# Reshaping a minibinder against translation initiation factor IF-3

The starting design is a helical minibinder of 65 residues that lays its second helix across a helix and the neighbouring strands of its target, translation initiation factor IF-3 from Candidatus Wirthbacteria. Every structure and binding outcome here is computed, and nothing has been measured.

Target sequence: MIKTKQRTNTDIRVPEVRLIDEKGVQLGVVPIAEALRIAEERGLDVVEVSPQAVPPVCKIQNYDKLRYERKKQEEKARKMTRKQELKEIRLTPNTGENDIQIKVNQARKFLEAGDKVSVSIKFMGREITHPQLGKDILQKVKDGLRNVAVVESAPMFERRKLFMIFKPALDEGKK

Starting binder sequence: DDEEEMSERERQKRRLRRRIARLIRLYPRLRRRKGKGGDDDVDEEISILLIQLVIYIDWYLEEFA

Backbone model:
């Protein structure tokens, strides 16, 4: 399964789409020009949410405003606090115990500095037939970070990569 | 706030349960598409789905059961 960027408005190049309005009401199959007209009348955008459907499914929503507001809030948070980054710690199912502890210590330092950490395990070849190895490693990492982090994102498995995201345990904001 | 933490944890639990349920419903469809002489791409999709189920179910049981 390949993760792709959602097409919006004029990036949607198909002649017809199944349209769902901002309230979840199905408007049926309409020409893309009509979908754009309806969204424009409502001050909203057309977002392609299911490109593999025939015809593709599109939803009317305030996509640009939501993205803008999320970006604005992220910029505010960055300006009021030290820059919080997402650091990546990479492992394999064959990573030995000593190396796991080295990675845990690295992750701990990032979390203590206020950064988020993505811990990822890439499976290659026959390793994919033993997913428990990756789960065991994630559990060891989670246990090693228990006092400095909380899980922000439950484990996800995509494209032969098992990953989860940790964030610093909540600290009262001083700024 | 404690109420917000419970709601977020319950929200995470519900999302994971729904993800698991969705994968369970998808499995028979992928098995039918495999049919005779399965394609390598279809075989990999099935393998990935089964791995996702193992990982997600184990996490659900350990964290939310």
């Amino acid at each position: 399964m390949i993760k792709t960027k959602q097409r919006t408005n004029t990036d949607i190049r198909v002649p017809e789409v199944r349209l769902i309005d901002e309230k979840g009401v199905q408007l049926g199959v309409v020409p893309i020009a009509e979908a754009l007209r309806i969204a424009e009348e409502r001050g909203l955008d057309v977002v392609e949410v299911s490109p593999q459907a025939v015809p593709p499914v599109c939803k009317i929503q305030n996509y640009d405003k939501l993205r803008y507001e999320r970006k604005k809030q992220e910029e505010k948070a960055r300006k009021m606090t030290r820059k919080q980054e997402l650091k990546e710690i990479r492992l394999t199912p064959n990573t030995g115990e000593n190396d796991i502890q080295i990675k845990v210590n690295q992750a701990r330092k990032f979390l203590e500095a206020g950064d988020k950490v993505s811990v990822s395990i890439k499976f290659m070849g026959r390793e994919i037939t033993h997913p428990q190895l990756g789960k065991d490693i994630l559990q060891k990492v989670k246990d090693g970070l228990r006092n400095v982090a909380v899980v922000e994102s439950a484990p996800m498995f995509e494209r032969r990569k098992l990953f989860m995201i940790f964030k610093p345990a909540l600290d009262e904001g001083k700024k | 706030d404690d109420e917000e933490e419970m709601s977020e944890r319950e929200r995470q639990k519900r999302r994971l349960r729904r993800r698991i349920a969705r994968l369970i419903r998808l499995y028979p469809r992928l098995r039918r598409r495999k049919g005779k002489g399965g394609d390598d791409d279809v075989d990999e999709e099935i393998s990935i789905l089964l791995i996702q189920l193992v990982i997600y179910i184990d996490w659900y049981l350990e964290e939310f059961a």

All target residues discussed are numbered above 100, and lower numbers belong to the binder. At the centre of the site is the target's F157, surrounded by the binder's I48, I51, Q52 and I55, while Q52 and Y56 hydrogen-bond to its backbone. Further along helix 2, W59 rests on a largely nonpolar patch. Salt bridges flank this core, joining binder E44, E62 and E63 to target R160, K135 and K142, respectively.

Each mutant is made from, and compared with, the best design so far, called the reference.

## E62D

The first swap shortens E62, the helix 2 glutamate paired with target K135. It is predicted to be damaging, and the mutant has no reliable placement on the target. Aspartate keeps the charge but is one methylene shorter, so reach may matter for this salt bridge.

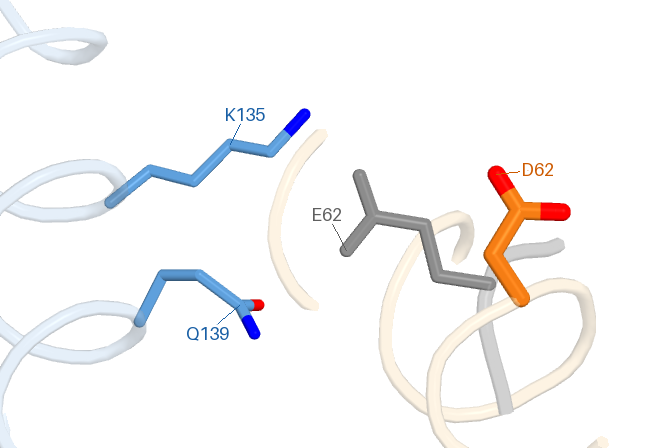
E62D beside target K135 and Q139, with the old side chain in gray, the new one in orange and target residues in blue. Dashes in these pictures mark polar contacts in a single prediction; the description keeps to bonds found in a majority of the models.

## I55K

Lysine replaces I55, which lies against target F157 and L162. Predicted affinity decreases, and no trustworthy binding arrangement emerges. A likely cause is the cost of bringing a charge out of water and into nonpolar surroundings.

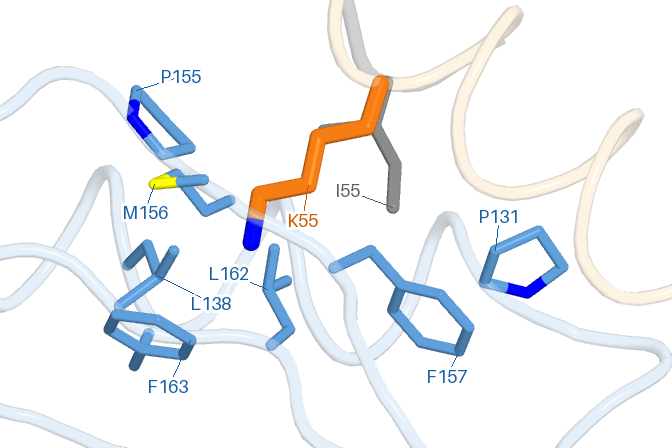
I55K, laid onto the reference's pose, among target residues including P131, F157 and L162.

## Y56F

Y56 leans on target M156 and hydrogen-bonds to the backbone of F157. Phenylalanine removes only its hydroxyl. The modelled interface deteriorates, leaving the binder's position uncertain, which suggests that the hydrogen bond supplies something the ring alone cannot.

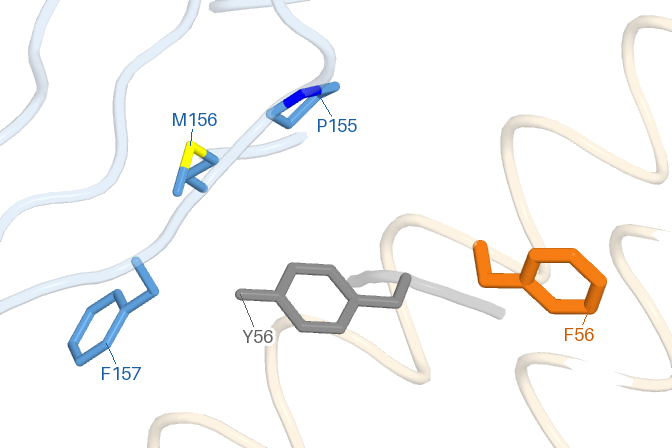
Y56F with target P155, M156 and F157.

## Q52V

This mutant puts valine in place of Q52, which both touches target F157 and bonds to its backbone. Predicted affinity falls, and the complex is too uncertain for new contacts to be read. Valine's short reach and modest helix propensity could both contribute.

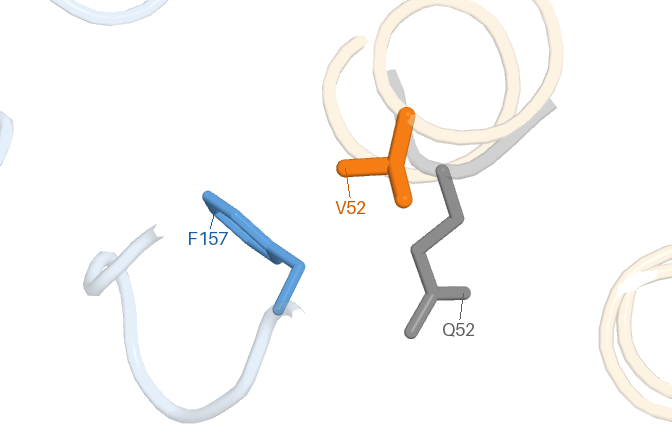
Q52V next to target F157.

## I51F/Q52Y/W59I

Three helix 2 positions change together. I51 contacts target I128, P131 and F157, Q52 also meets F157, and W59 covers K142, V151, P155 and M164. The combination is predicted to be damaging, with no dependable docking. The new rings may crowd F157 while isoleucine underfills the tryptophan's site, but their effects cannot be separated.

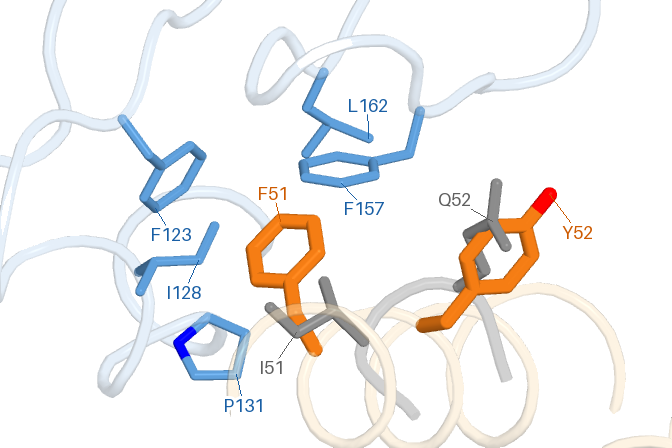
I51F and Q52Y with target F123, I128, P131, F157 and L162.

## I48E/Q52V/W59L

Here I48 and Q52, both against target F157, become glutamate and valine, and W59 on its nonpolar patch becomes leucine. The modelled interface deteriorates, and the binder finds no settled position. Q52V is already unfavorable alone, so this says little about the other two swaps.

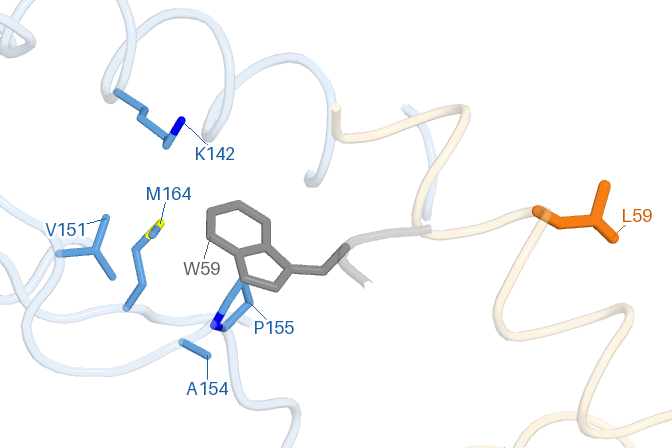
W59L, laid onto the reference's pose, with target K142, V151, A154, P155 and M164.

## R19G

In helix 1, R19 only grazes target P155 and M156. Replacing it with glycine decreases predicted affinity and leaves the binding mode unresolved. Such light contacts hardly explain the result, although glycine may also loosen the helix.

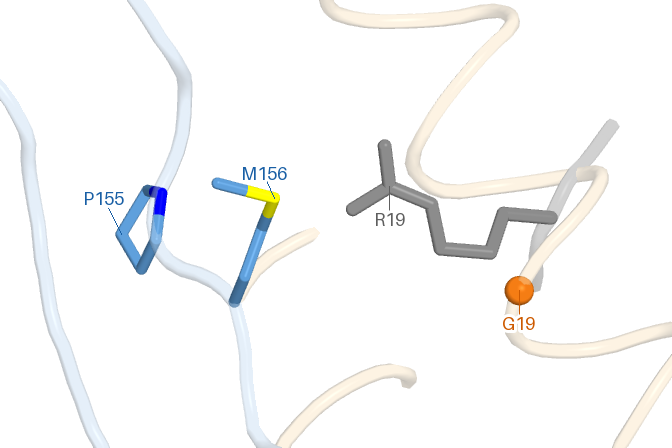
R19G near target P155 and M156.

## E44W

Tryptophan takes the place of E44, the helix 2 partner of target R160. The swap is predicted to be damaging, and no credible complex forms. A neutral ring cannot make the salt bridge, so charge probably serves this edge better than bulk.

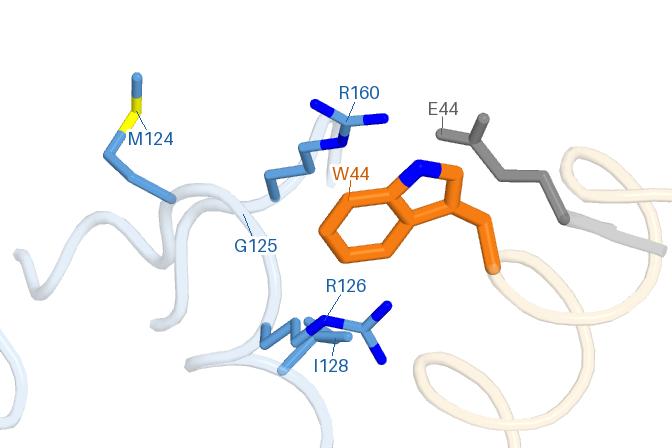
E44W with target residues including R126, I128 and R160.

## Y56L

Y56, with its ring on target M156 and its hydrogen bond to F157, now becomes leucine. Predicted affinity decreases, again without a reliable placement. As with phenylalanine, hydrophobicity seems an inadequate substitute for tyrosine's hydroxyl.

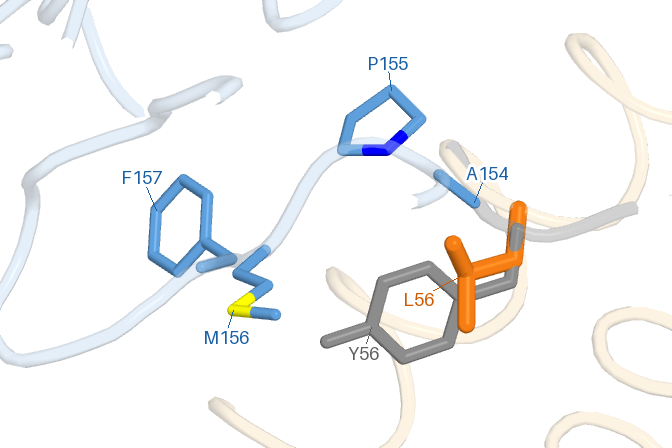
Y56L alongside target A154, P155, M156 and F157.

## I51A

The starting design is still the reference. This swap trims I51, set among target I128, P131 and F157, to alanine. Predicted affinity increases greatly, and the mutant becomes the reference.

A51 keeps the same partners. Elsewhere, binder I48 gains contact with R159 and R160, and V54 with P131, while W59 loses its contact with K142. Plausibly the isoleucine is too bulky here, and a methyl group lets the surrounding helix settle more snugly. A strained starting fit might also explain why such varied earlier swaps all unsettle the complex.

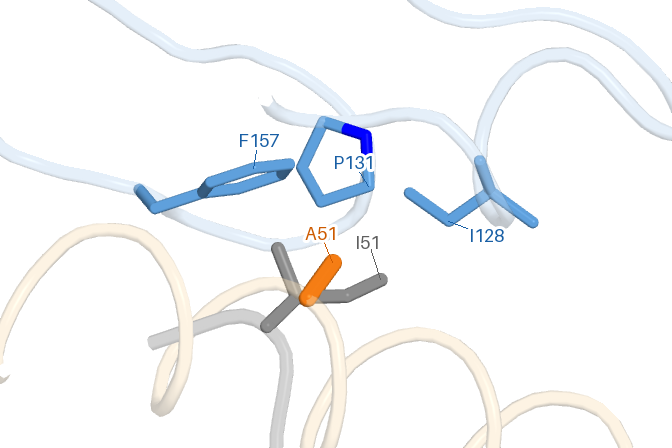
I51A with target I128, P131 and F157.

## R19Q

In the new reference, R19 rests against target M156. With glutamine there, the modelled interface deteriorates. Q19 makes no lasting contact with the target. Since glutamine suits helices well, the loss of arginine's long reach is a simpler explanation for both this mutant and R19G than helix stability.

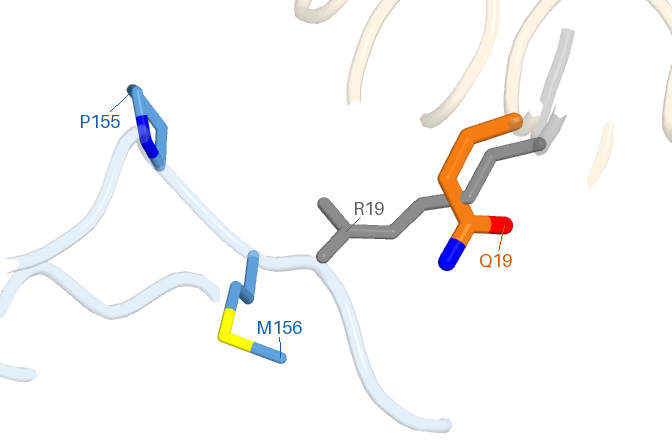
R19Q near target P155 and M156.

## R15N

One helical turn away, R15 has no persistent target contact. Its swap to asparagine is predicted to be tolerated, with essentially no change. N15 is equally uninvolved, as expected of a position outside the interface, and the reference keeps R15.

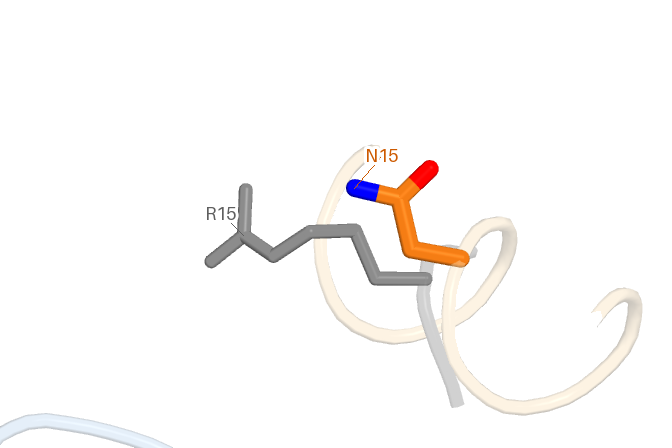
R15N, with no target residue close enough to be drawn.

## E63N

Near the end of helix 2, asparagine replaces E63, which forms a salt bridge with target K142. The swap is predicted to be advantageous and is carried forward with I51A.

N63 merely brushes K142, while binder I55 gains contact with target P155. Giving up the bridge may allow a useful shift of the helix, though the contacts do not establish this. Exposed salt bridges often contribute little, because water already stabilizes both charges.

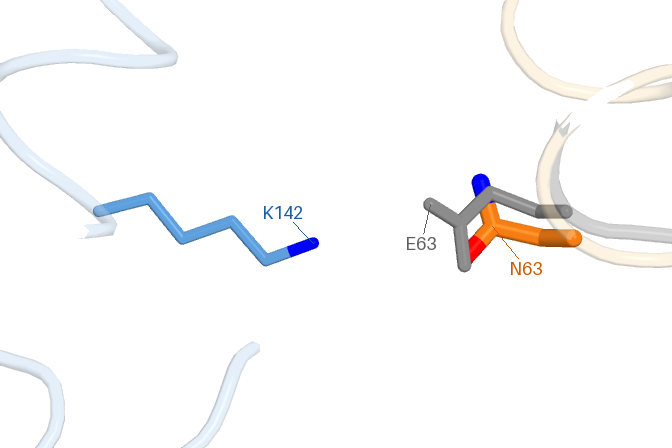
E63N beside target K142.

## L16M

L16 in helix 1, at the very edge of contact with target A154, becomes methionine. Predicted affinity decreases. M16 skims A154 and P155, and binder S47 gains contact with I128, so the contacts offer no clear reason for the decline.

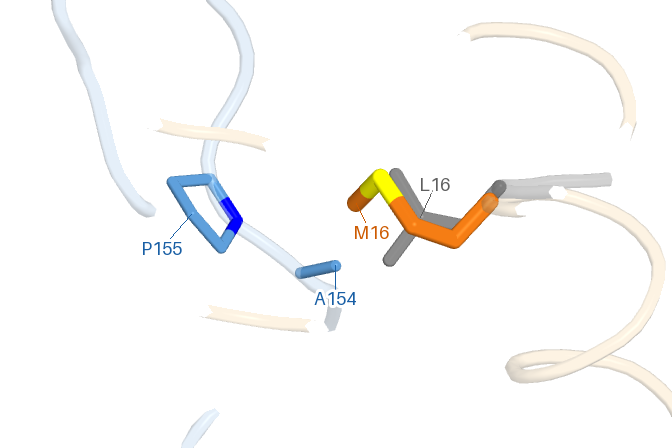
L16M with target A154 and P155.

## D1Q/L16M/Q52K

This mutant combines L16M, near target A154, with swaps at the unengaged terminal D1 and at Q52, which touches and hydrogen-bonds to F157. The set is predicted to be damaging.

Q1 stays free, M16 grazes A154, and K52 lies against F157 without the hydrogen bond. Binder I48 loses contact with I128, and Y56 its packing against F157. These losses may matter, but L16M is unfavorable by itself, so the lysine cannot be singled out.

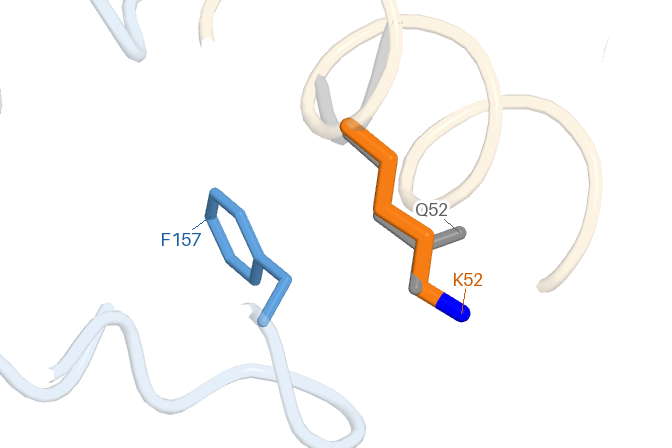
Q52K next to target F157.

## Y56E

Glutamate replaces Y56, which in this reference sits against target M156 and F157 and bonds to the latter's backbone. The modelled interface deteriorates severely, and the binder can no longer be placed with confidence. Glutamate lacks the ring and, when charged, cannot donate a hydrogen bond. Phenylalanine and leucine cannot donate one either, which points to the hydroxyl as the common loss.

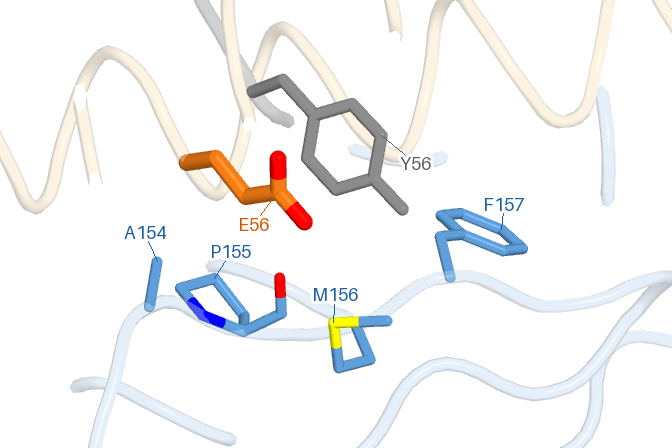
Y56E, laid onto the reference's pose, with target A154, P155, M156 and F157.

## D1K

This swap reverses the charge of D1, a loop residue with no regular target partner. Predicted affinity is about unchanged, and the reference stays. K1 does reach target E172 and forms a salt bridge, but a pairing between probably mobile chain ends may be worth little.

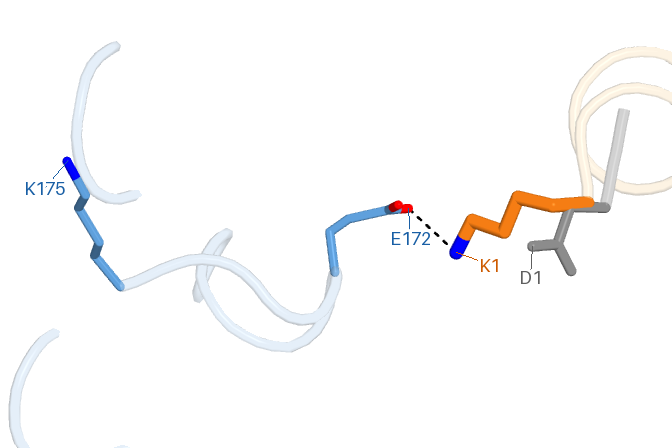
D1K with target E172 and K175.

## Q12N/V54E/I55V

In helix 1, Q12 bonds to the backbone of target E152 and touches S153. In helix 2, V54 meets P131, and I55 contacts P131, K135, P155, F157 and L162. With all three swapped, the modelled interface improves, and this mutant becomes the reference.

N12 keeps the glutamine's contacts and adds packing and a backbone hydrogen bond at A154. E54 stays on P131, and V55 gives up only P155. Binder E8 now lies against V150 and K167, forming a salt bridge with the lysine. In exchange, I48 leaves I128, Q52 loses its hydrogen bond to F157, and D58 its salt bridge to K135. Closer engagement of helix 1 may outweigh these losses, but no individual swap can take the credit.

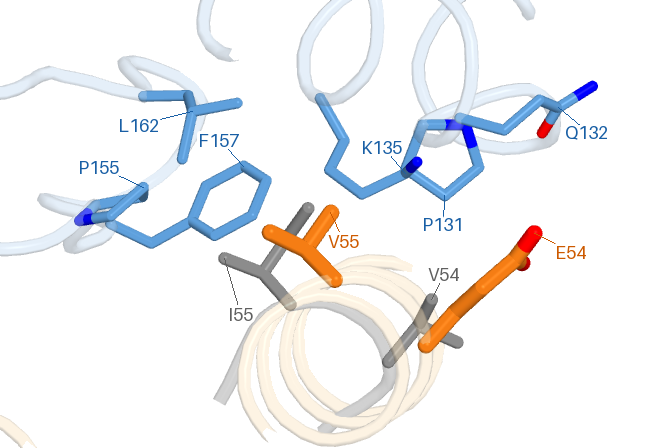
I55V and V54E with target residues including P131, K135, F157 and L162.

## E8I/Q52M/D58Q

These swaps alter E8, with its contacts to target V150 and K167, Q52 on F157, and D58 on K135. Together they are predicted to be tolerated, with no clear gain, and they are not kept.

I8 only skims V150, V151, E152 and K167, whereas M52 and Q58 retain their predecessors' partners. Binder E62 gains packing against K135, but N12 loses its hydrogen bond to A154 and E45 its salt bridge to R159. The changes may offset one another, or each may be minor.

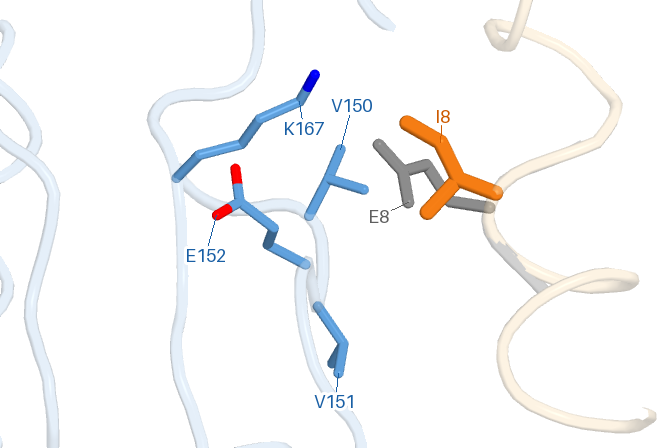
E8I with target V150, V151, E152 and K167.

## The final design

The best design overall is Q12N/I51A/V54E/I55V/E63N. Its predicted affinity is far higher than that of the start, and its interface is modelled with confidence.

Final binder sequence: DDEEEMSERERNKRRLRRRIARLIRLYPRLRRRKGKGGDDDVDEEISILLAQLEVYIDWYLENFA

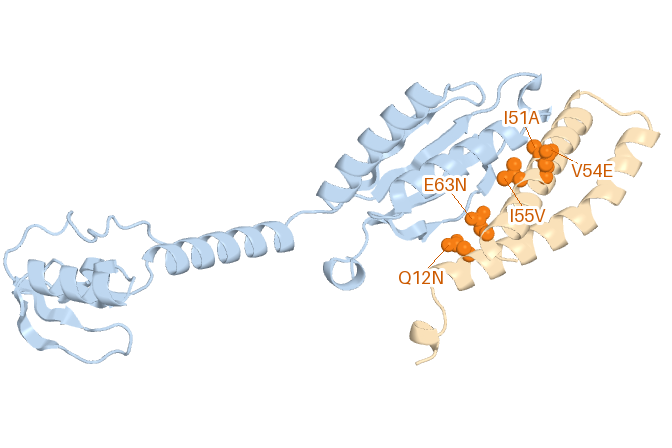
The whole final complex, with the target in pale blue, the binder in pale orange and side chains that differ from the start as orange spheres.

## What this target wants from a binder

The predictions favor a helix fitted closely around target F157. Binder position 51, facing I128 and P131 as well, does much better with alanine than with isoleucine. Position 55 suits a nonpolar residue such as valine or isoleucine. Position 56 favors tyrosine, whose ring covers M156 while its hydroxyl reaches the target backbone. At position 52, a long neutral side chain against F157 appears suitable, and its hydrogen bond seems dispensable. I48 and W59 extend the packing, the latter finally spanning K135, L138, Q139, K142, P155 and M164, although neither is tested alone.

Around this core, the models favor glutamates at 44 and 62 to reach target R160 and K135, but asparagine at 63, which ends up bonded to Q139. Helix 1 adds a second contact surface, with R11 and N12 bonding to the target backbone around E152, arginine preferred at 19 beside M156, and leucine preferred to methionine at 16.

The predictions argue against bulk at 51, lysine at 55, valine at 52, loss of the hydroxyl at 56, tryptophan at 44, and shorter side chains at 19 or 62. They also give little reason to add peripheral salt bridges for their own sake, since the largest modelled gain comes from a smaller side chain in the core.